Q: The target is a DUF4404 family protein from Xanthomonadaceae, with this sequence: MKTLSDIDAMLEGLRGRLEALLAERPRETVLDAFSEEAKPLIEQVPEEHDAYVQDRVHRLLVAAELIPDESPTG

The starting antibody Fv has a heavy chain (HC) and a light chain (LC), each numbered sequentially: VH: QVQLVQSGAEVKKPGSSVKVSCKASGGSFSAYAYSWVRQAPGQGLEYLGYINVFFDIIRYNQKFKGRVTITADKSTSTAYMELSSLRSEDTAVYYCAREGYGVIRHPSLAYWGQGTMVTVSS VL: DVVMTQSPLSLPVTLGQPASISCRSSQSLLRSDGNTYLYWFQQRPGQSPRRLIYKVSNRASGVPDRFSGSGSGTDFTLKISRVEAEDVGVYYCMQSSEFPPTFGQGTKLEIK

A model of the two together, with the target as the first chain:
């Protein structure tokens, strides 16, 4: 992961995987399955994009209703 | 509303261990990170470490390396901190804190538990 | 570890008057992502700490607008525009730019 363009492609890939997991398996198992797939990709993210990626993954989880849309500030 | 409920006060002898629990309410336990901070009586705040439950990433303050163990139990929505080889200097209130979403590298201590008093005395 | 230095350590204030607390870090808190990870906490007597300000100037949910944060680099300030009786307690700055997070010594705010 070197550029913002590479990061955005990774995030789009994660979006697609989340949609597939939601379609493939019981909802209560999706969060753990998604975290397992996302972890190695997140670990490759350089520091300068870290906060951006954390925010975008958060938005994916909220949109999927896997976590509440509460004030996730920090 | 997030609530973090910690286990009760402990009185321990030097050389023993203590394990403090932090039960989170409000759902989605495994999406968050949980930090541990302590405060000696009349003193300031000292950071111990965190567990990011979502990514299963654990980091410790190196000052406590070898003595602190932080874990989480997804089935009970509970984070734990264990401190071993206790000394009188470890007498403190121990707090857990939940992060805002997804924090991995920059703990912000968004929501705090009520604290657990640990007293180490002979 | 990054050293955080607060001043003053004791702050007696007349009710209704402004208060200002300074916090200085031993190194710049600006990170390559453009964020400055500087936080303010309030601890009322007998209570857990409560986050007031995140990332220099953002008020946490439920924090009155009389609290404001400012600063950059190594110098940061928490201001209370008009001190109320409920503001009594100890205020801590914290940096989270470098692991481990570290806190200032605390500023005890009292009504005189």
């Amino acid at each position: 992961m070197k550029t913002l363009s590479d990061i955005d492609a990774m995030l789009e890939g994660l979006r697609g995987r989340l949609e597939a997991l939601l379609a493939e398996r019981p909802r209560e198992t999706v969060l753990d399955a998604f975290s397992e797939e996302a972890k190695p990709l997140i670990e490759q993210v350089p520091e300068e994009h870290d906060a951006y990626v954390q925010d975008r993954v958060h938005r994916l989880l909220v949109a999927a209703e896997l976590i509440p849309d509460e004030s996730p500030t920090g | 509303q997030v609530q973090l409920v910690q286990s009760g006060a402990e009185v321990k002898k030097p050389g023993s261990s203590v394990k403090v629990s932090c039960k989170a309410s409000g759902g989605s336990f495994s999406a968050y990170a949980y930090s541990w901070v302590r405060q000696a009586p009349g003193q300031g705040l000292e950071y111990l470490g965190y567990i990011n439950v979502f990514f299963d990433i654990i980091r410790y303050n190196q000052k406590f390396k070898g003595r602190v163990t932080i874990t989480a139990d997804k089935s009970t929505s509970t984070a734990y901190m264990e401190l071993s080889s206790l000394r009188s200097e470890d007498t403190a209130v121990y707090y857990c804190a939940r992060e805002g979403y997804g924090v991995i590298r920059h703990p912000s201590l968004a929501y705090w538990g009520q604290g657990t008093m640990v007293t180490v005395s002979s | 570890d990054v050293v955080m230095t607060q001043s003053p350590l004791s702050l007696p204030v007349t009710l209704g008057q402004p208060a200002s607390i300074s916090c200085r870090s031993s190194q710049s808190l600006l990170r390559s992502d453009g964020n400055t990870y500087l936080y303010w906490f309030q601890q009322r007597p007998g209570q857990s700490p409560r986050r007031l300000i995140y990332k220099v100037s953002n008020r946490a949910s439920g924090v009155p607008d009389r609290f404001s944060g400012s600063g950059s680099g190594t110098d940061f300030t928490l201001k209370i525009s008009r001190v109320e009786a409920e503001d009594v307690g100890v205020y801590y700055c914290m940096q989270s730019s470098e692991f481990p997070p570290t806190f200032g010594q605390g500023t005890k705010l009292e009504i005189k």

A: Every structure and effect here is a prediction, and none rests on measurement.

Q: In the first trial, what is HC V103->L likely to do to binding?

A: Likely nothing. In CDR-H3, valine only grazes target Q54, while the longer leucine rests against target I42 and Q54 and hydrogen-bonds to Q54 through its backbone. The added contact brings no predicted benefit, so the starting Fv remains the working design.

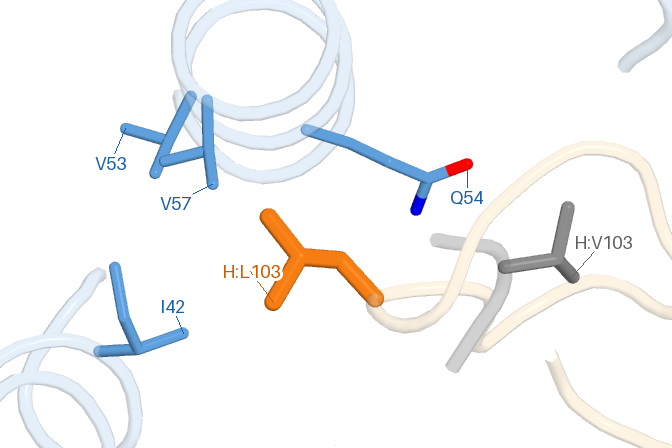
HC V103->L near target I42, V53, Q54 and V57, with the old side chain in gray overlaid on the new pose, the new one in orange and target residues in blue. These views use one predicted model apiece and draw its polar contacts as dashes; the text goes by what most predictions agree on, which may be fewer bonds.

Q: Is the predicted effect of HC V53->T on affinity positive, negative, or null?

A: Negative, so valine stays. Neither side chain keeps in touch with the target at this CDR-H2 position, so contacts don't explain the loss. A polar hydroxyl may unsettle the loop's own packing.

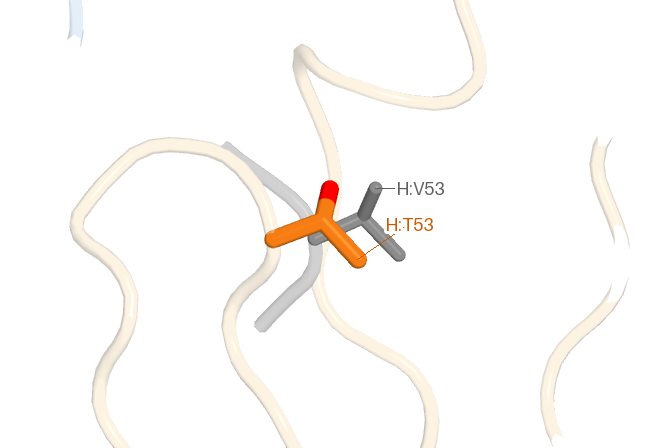
HC V53->T, with no target residue close enough to draw.

Q: Does HC F54->R favour binding or disfavour it?

A: It is predicted to disfavour it. This CDR-H2 phenylalanine lies against target L31, F34, S35 and L61, and its backbone hydrogen-bonds to S35. Arginine retains only the packing with S35, and LC R51 loses its hydrogen bond to the target T73 backbone. A charge probably suits this largely hydrophobic helical patch poorly. Phenylalanine stays.

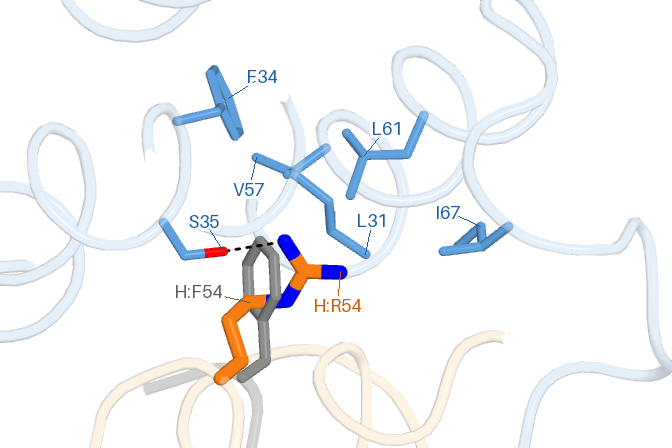
HC F54->R with target L31, F34, S35 and L61.

Q: Would the LC K55->N variant bind more weakly than the working design, or more strongly?

A: Probably neither; they are predicted to be roughly equal, and lysine stays. It reaches from CDR-L2 to target G74, a contact the shorter asparagine gives up. Meanwhile HC R105 gains a hydrogen bond to the target V45 backbone, which may compensate.

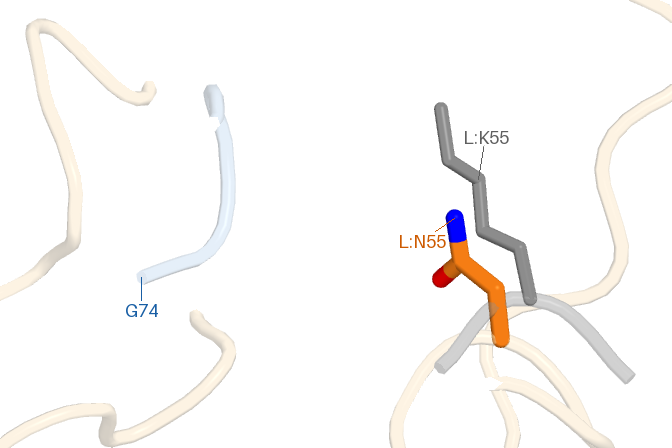
LC K55->N beside target G74.

Q: Is binding enhanced by HC S28->L?

A: No, modelled binding is diminished, so leucine is dropped. Serine in CDR-H1 hydrogen-bonds to the backbone of target L66, whereas leucine leans on target I67. Its shape may fit this target loop too poorly to repay the lost bond.

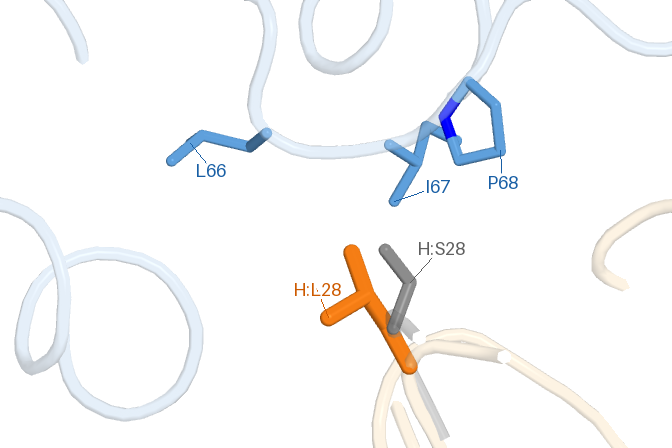
HC S28->L with target L66, I67 and P68.

Q: Is complex formation favoured or disfavoured by HC F55->Y?

A: Favoured, by prediction, and the mutation joins the working design. Both rings sit in CDR-H2 against target A38, K39 and I42, with a backbone hydrogen bond to K39. These unchanged contacts leave the gain unexplained, though a hydroxyl might suit the partly polar surroundings.

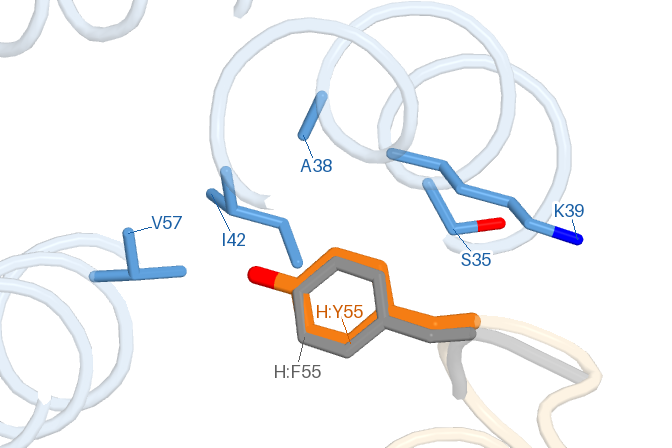
HC F55->Y against target A38, K39 and I42.

Q: What is HC Y32->P expected to do to binding?

A: Likely nothing, so tyrosine stays. It brushes target I67, P68 and E70 from CDR-H1, while proline makes no lasting contact. HC S28 loses its bond to the target L66 backbone, and LC R31 gains packing against target E47. The ring seems to contribute little in this design.

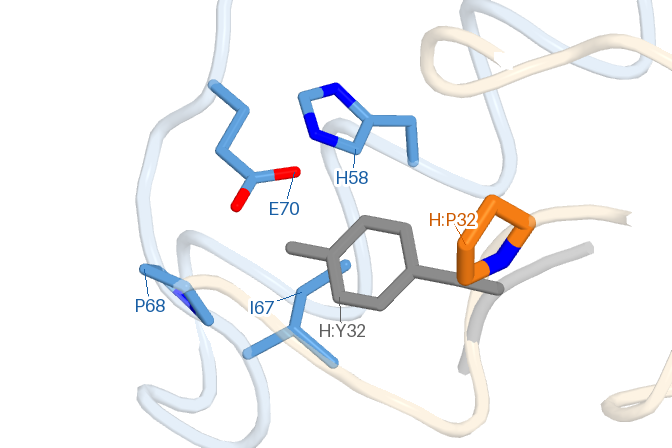
HC Y32->P near target I67, P68 and E70.

Q: Is the computed effect of HC Y111->V on affinity positive, negative, or null?

A: Null, and the working design is unchanged. This CDR-H3 tyrosine only skims target E70 and T73, so there is probably little to lose when the smaller valine falls out of reach.

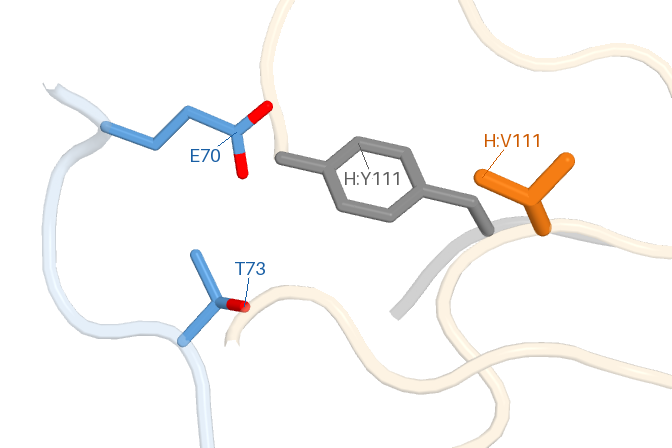
HC Y111->V near target E70 and T73.

Q: Does HC R98->K favour predicted binding or disfavour it?

A: Neither, it seems. Arginine at the base of CDR-H3 forms a salt bridge with target E70. Lysine keeps the charge but not the bridge, and LC R51 loses its bond to the target T73 backbone. Those interactions appear dispensable here, though arginine stays.

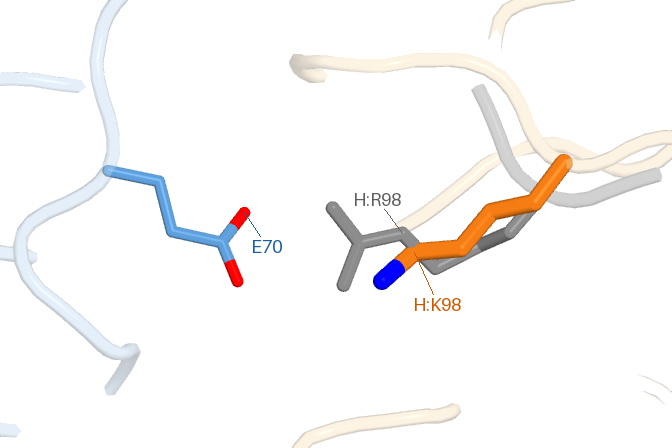
HC R98->K beside target E70.

Q: Would the HC S28->V variant be a weaker binder than the working design, or a stronger one?

A: Stronger, the prediction says, and valine is carried forward. It trades serine's bond to the target L66 backbone for packing against target I67, while LC R31 settles against target E47. Leucine makes the same trade at this position yet fares worse, so the compact, beta-branched shape may be what fits. The comparison is imperfect, since HC Y55 is present only in the valine trial.

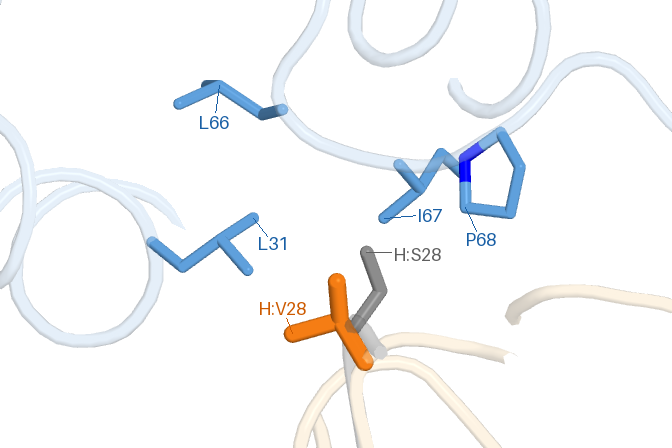
HC S28->V with target L31, L66, I67 and P68.

Q: Is binding enhanced by HC A31->Y?

A: Yes, predicted binding is enhanced, and tyrosine enters the working design. Alanine in CDR-H1 now hardly reaches target L31 and I67. Tyrosine spans target H58, L61 and I67 and hydrogen-bonds to H58, plausibly filling space that alanine leaves empty.

The surroundings shift too. HC Y32 and Y101 gain packing against target E70, and HC Y101 hydrogen-bonds to target D55. In exchange, HC Y55 loses packing with target A38, HC R105 loses packing with target D50, and HC S108 loses its bond to the target T73 backbone.

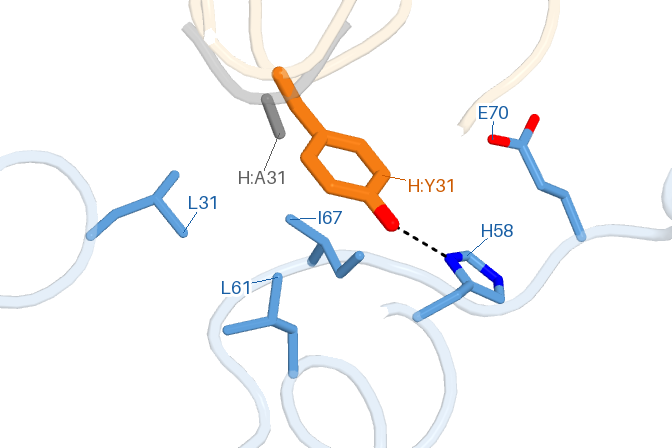
HC A31->Y among target L31, H58, L61 and I67.

Q: Is complex formation favoured or disfavoured by HC Y55->H?

A: Disfavoured, as modelled, so tyrosine stays. By now it lies against target K39, I42 and Q54, hydrogen-bonding to Q54 and, through its backbone, to K39. Histidine keeps only the I42 packing and the Q54 bond. Neighbouring HC D56 swaps its backbone bond to target K39 for a salt bridge, apparently too little to make up for the smaller ring.

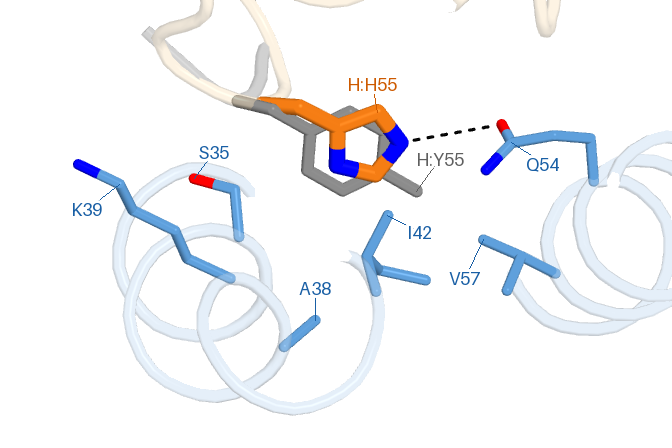
HC Y55->H with target K39, I42 and Q54.

Q: What is HC Y31->H expected to do to binding?

A: Likely diminish it, so tyrosine is retained. Histidine still touches target I67 but loses the H58 hydrogen bond and the packing with H58 and L61. Tyrosine's length and hydroxyl seem to matter beyond its being aromatic.

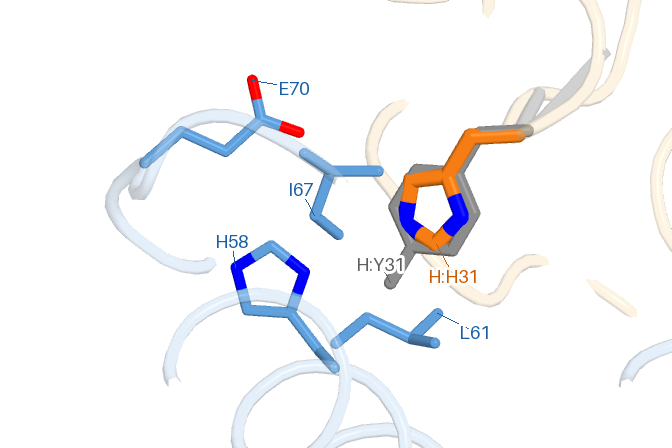
HC Y31->H with target H58, L61 and I67.

Q: Is the predicted effect of LC S32->R on affinity positive, negative, or null?

A: Null, and serine stays. It makes glancing contact with target E47 and E48 from CDR-L1, whereas arginine forms a salt bridge with E47. LC R31 already pairs with that glutamate, so another positive charge may add little.

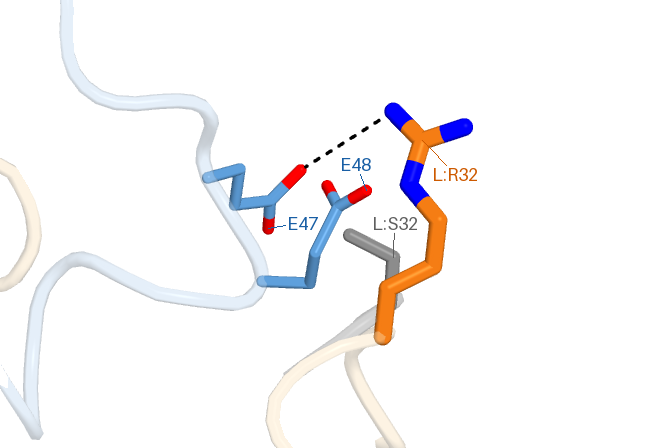
LC S32->R beside target E47 and E48.

Q: Does HC S108->H favour binding or disfavour it?

A: Neither, by prediction, so it isn't adopted. Both residues touch target G74 from CDR-H3. LC Y54 gains contact with target G74 while LC R51 loses a hydrogen bond to target T73, perhaps an even exchange.

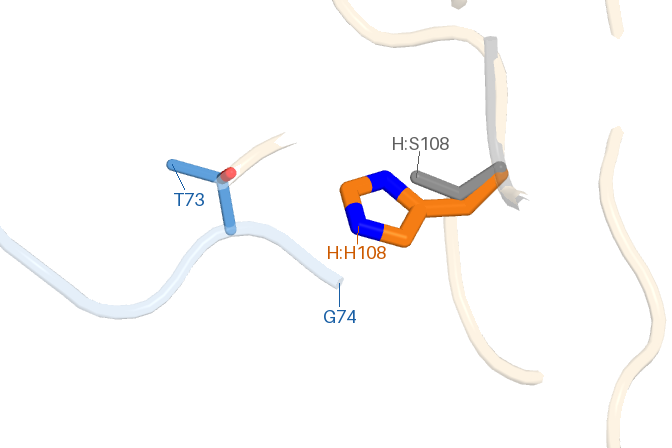
HC S108->H near target T73 and G74.

Q: Which design comes out best overall?

A: The one carrying HC S28->V + A31->Y + F55->Y, predicted to bind far better than the start, with a confidently modelled interface. Its sequence is: VH: QVQLVQSGAEVKKPGSSVKVSCKASGGVFSYYAYSWVRQAPGQGLEYLGYINVFYDIIRYNQKFKGRVTITADKSTSTAYMELSSLRSEDTAVYYCAREGYGVIRHPSLAYWGQGTMVTVSS VL: DVVMTQSPLSLPVTLGQPASISCRSSQSLLRSDGNTYLYWFQQRPGQSPRRLIYKVSNRASGVPDRFSGSGSGTDFTLKISRVEAEDVGVYYCMQSSEFPPTFGQGTKLEIK

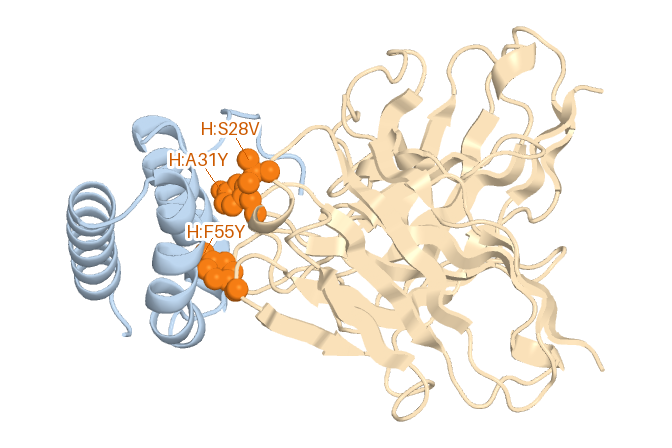
The final complex, with the target in pale blue, the binder in pale orange and side chains that differ from the start as orange spheres.

Q: What does this target want from a binder?

A: The predictions favour large aromatic side chains against its helices: phenylalanine at HC 54 for target L31, S35 and L61, tyrosine at HC 55 for target K39, I42 and Q54, and tyrosine at HC 31 for target H58 and L61. They also favour compact valines at HC 28, beside target I67, and at HC 53, possibly to support the loop.

Around these, HC Y101 meets target D55 and H58, basic binder residues pair with target D32, E47, D50 and E70, and the LC holds target T73 and G74. The mutations tried in CDR-H3 and the LC leave predicted binding about level, even when a salt bridge comes or goes. The choices to avoid are arginine at HC 54, histidine at HC 31 or 55, leucine at HC 28 and threonine at HC 53.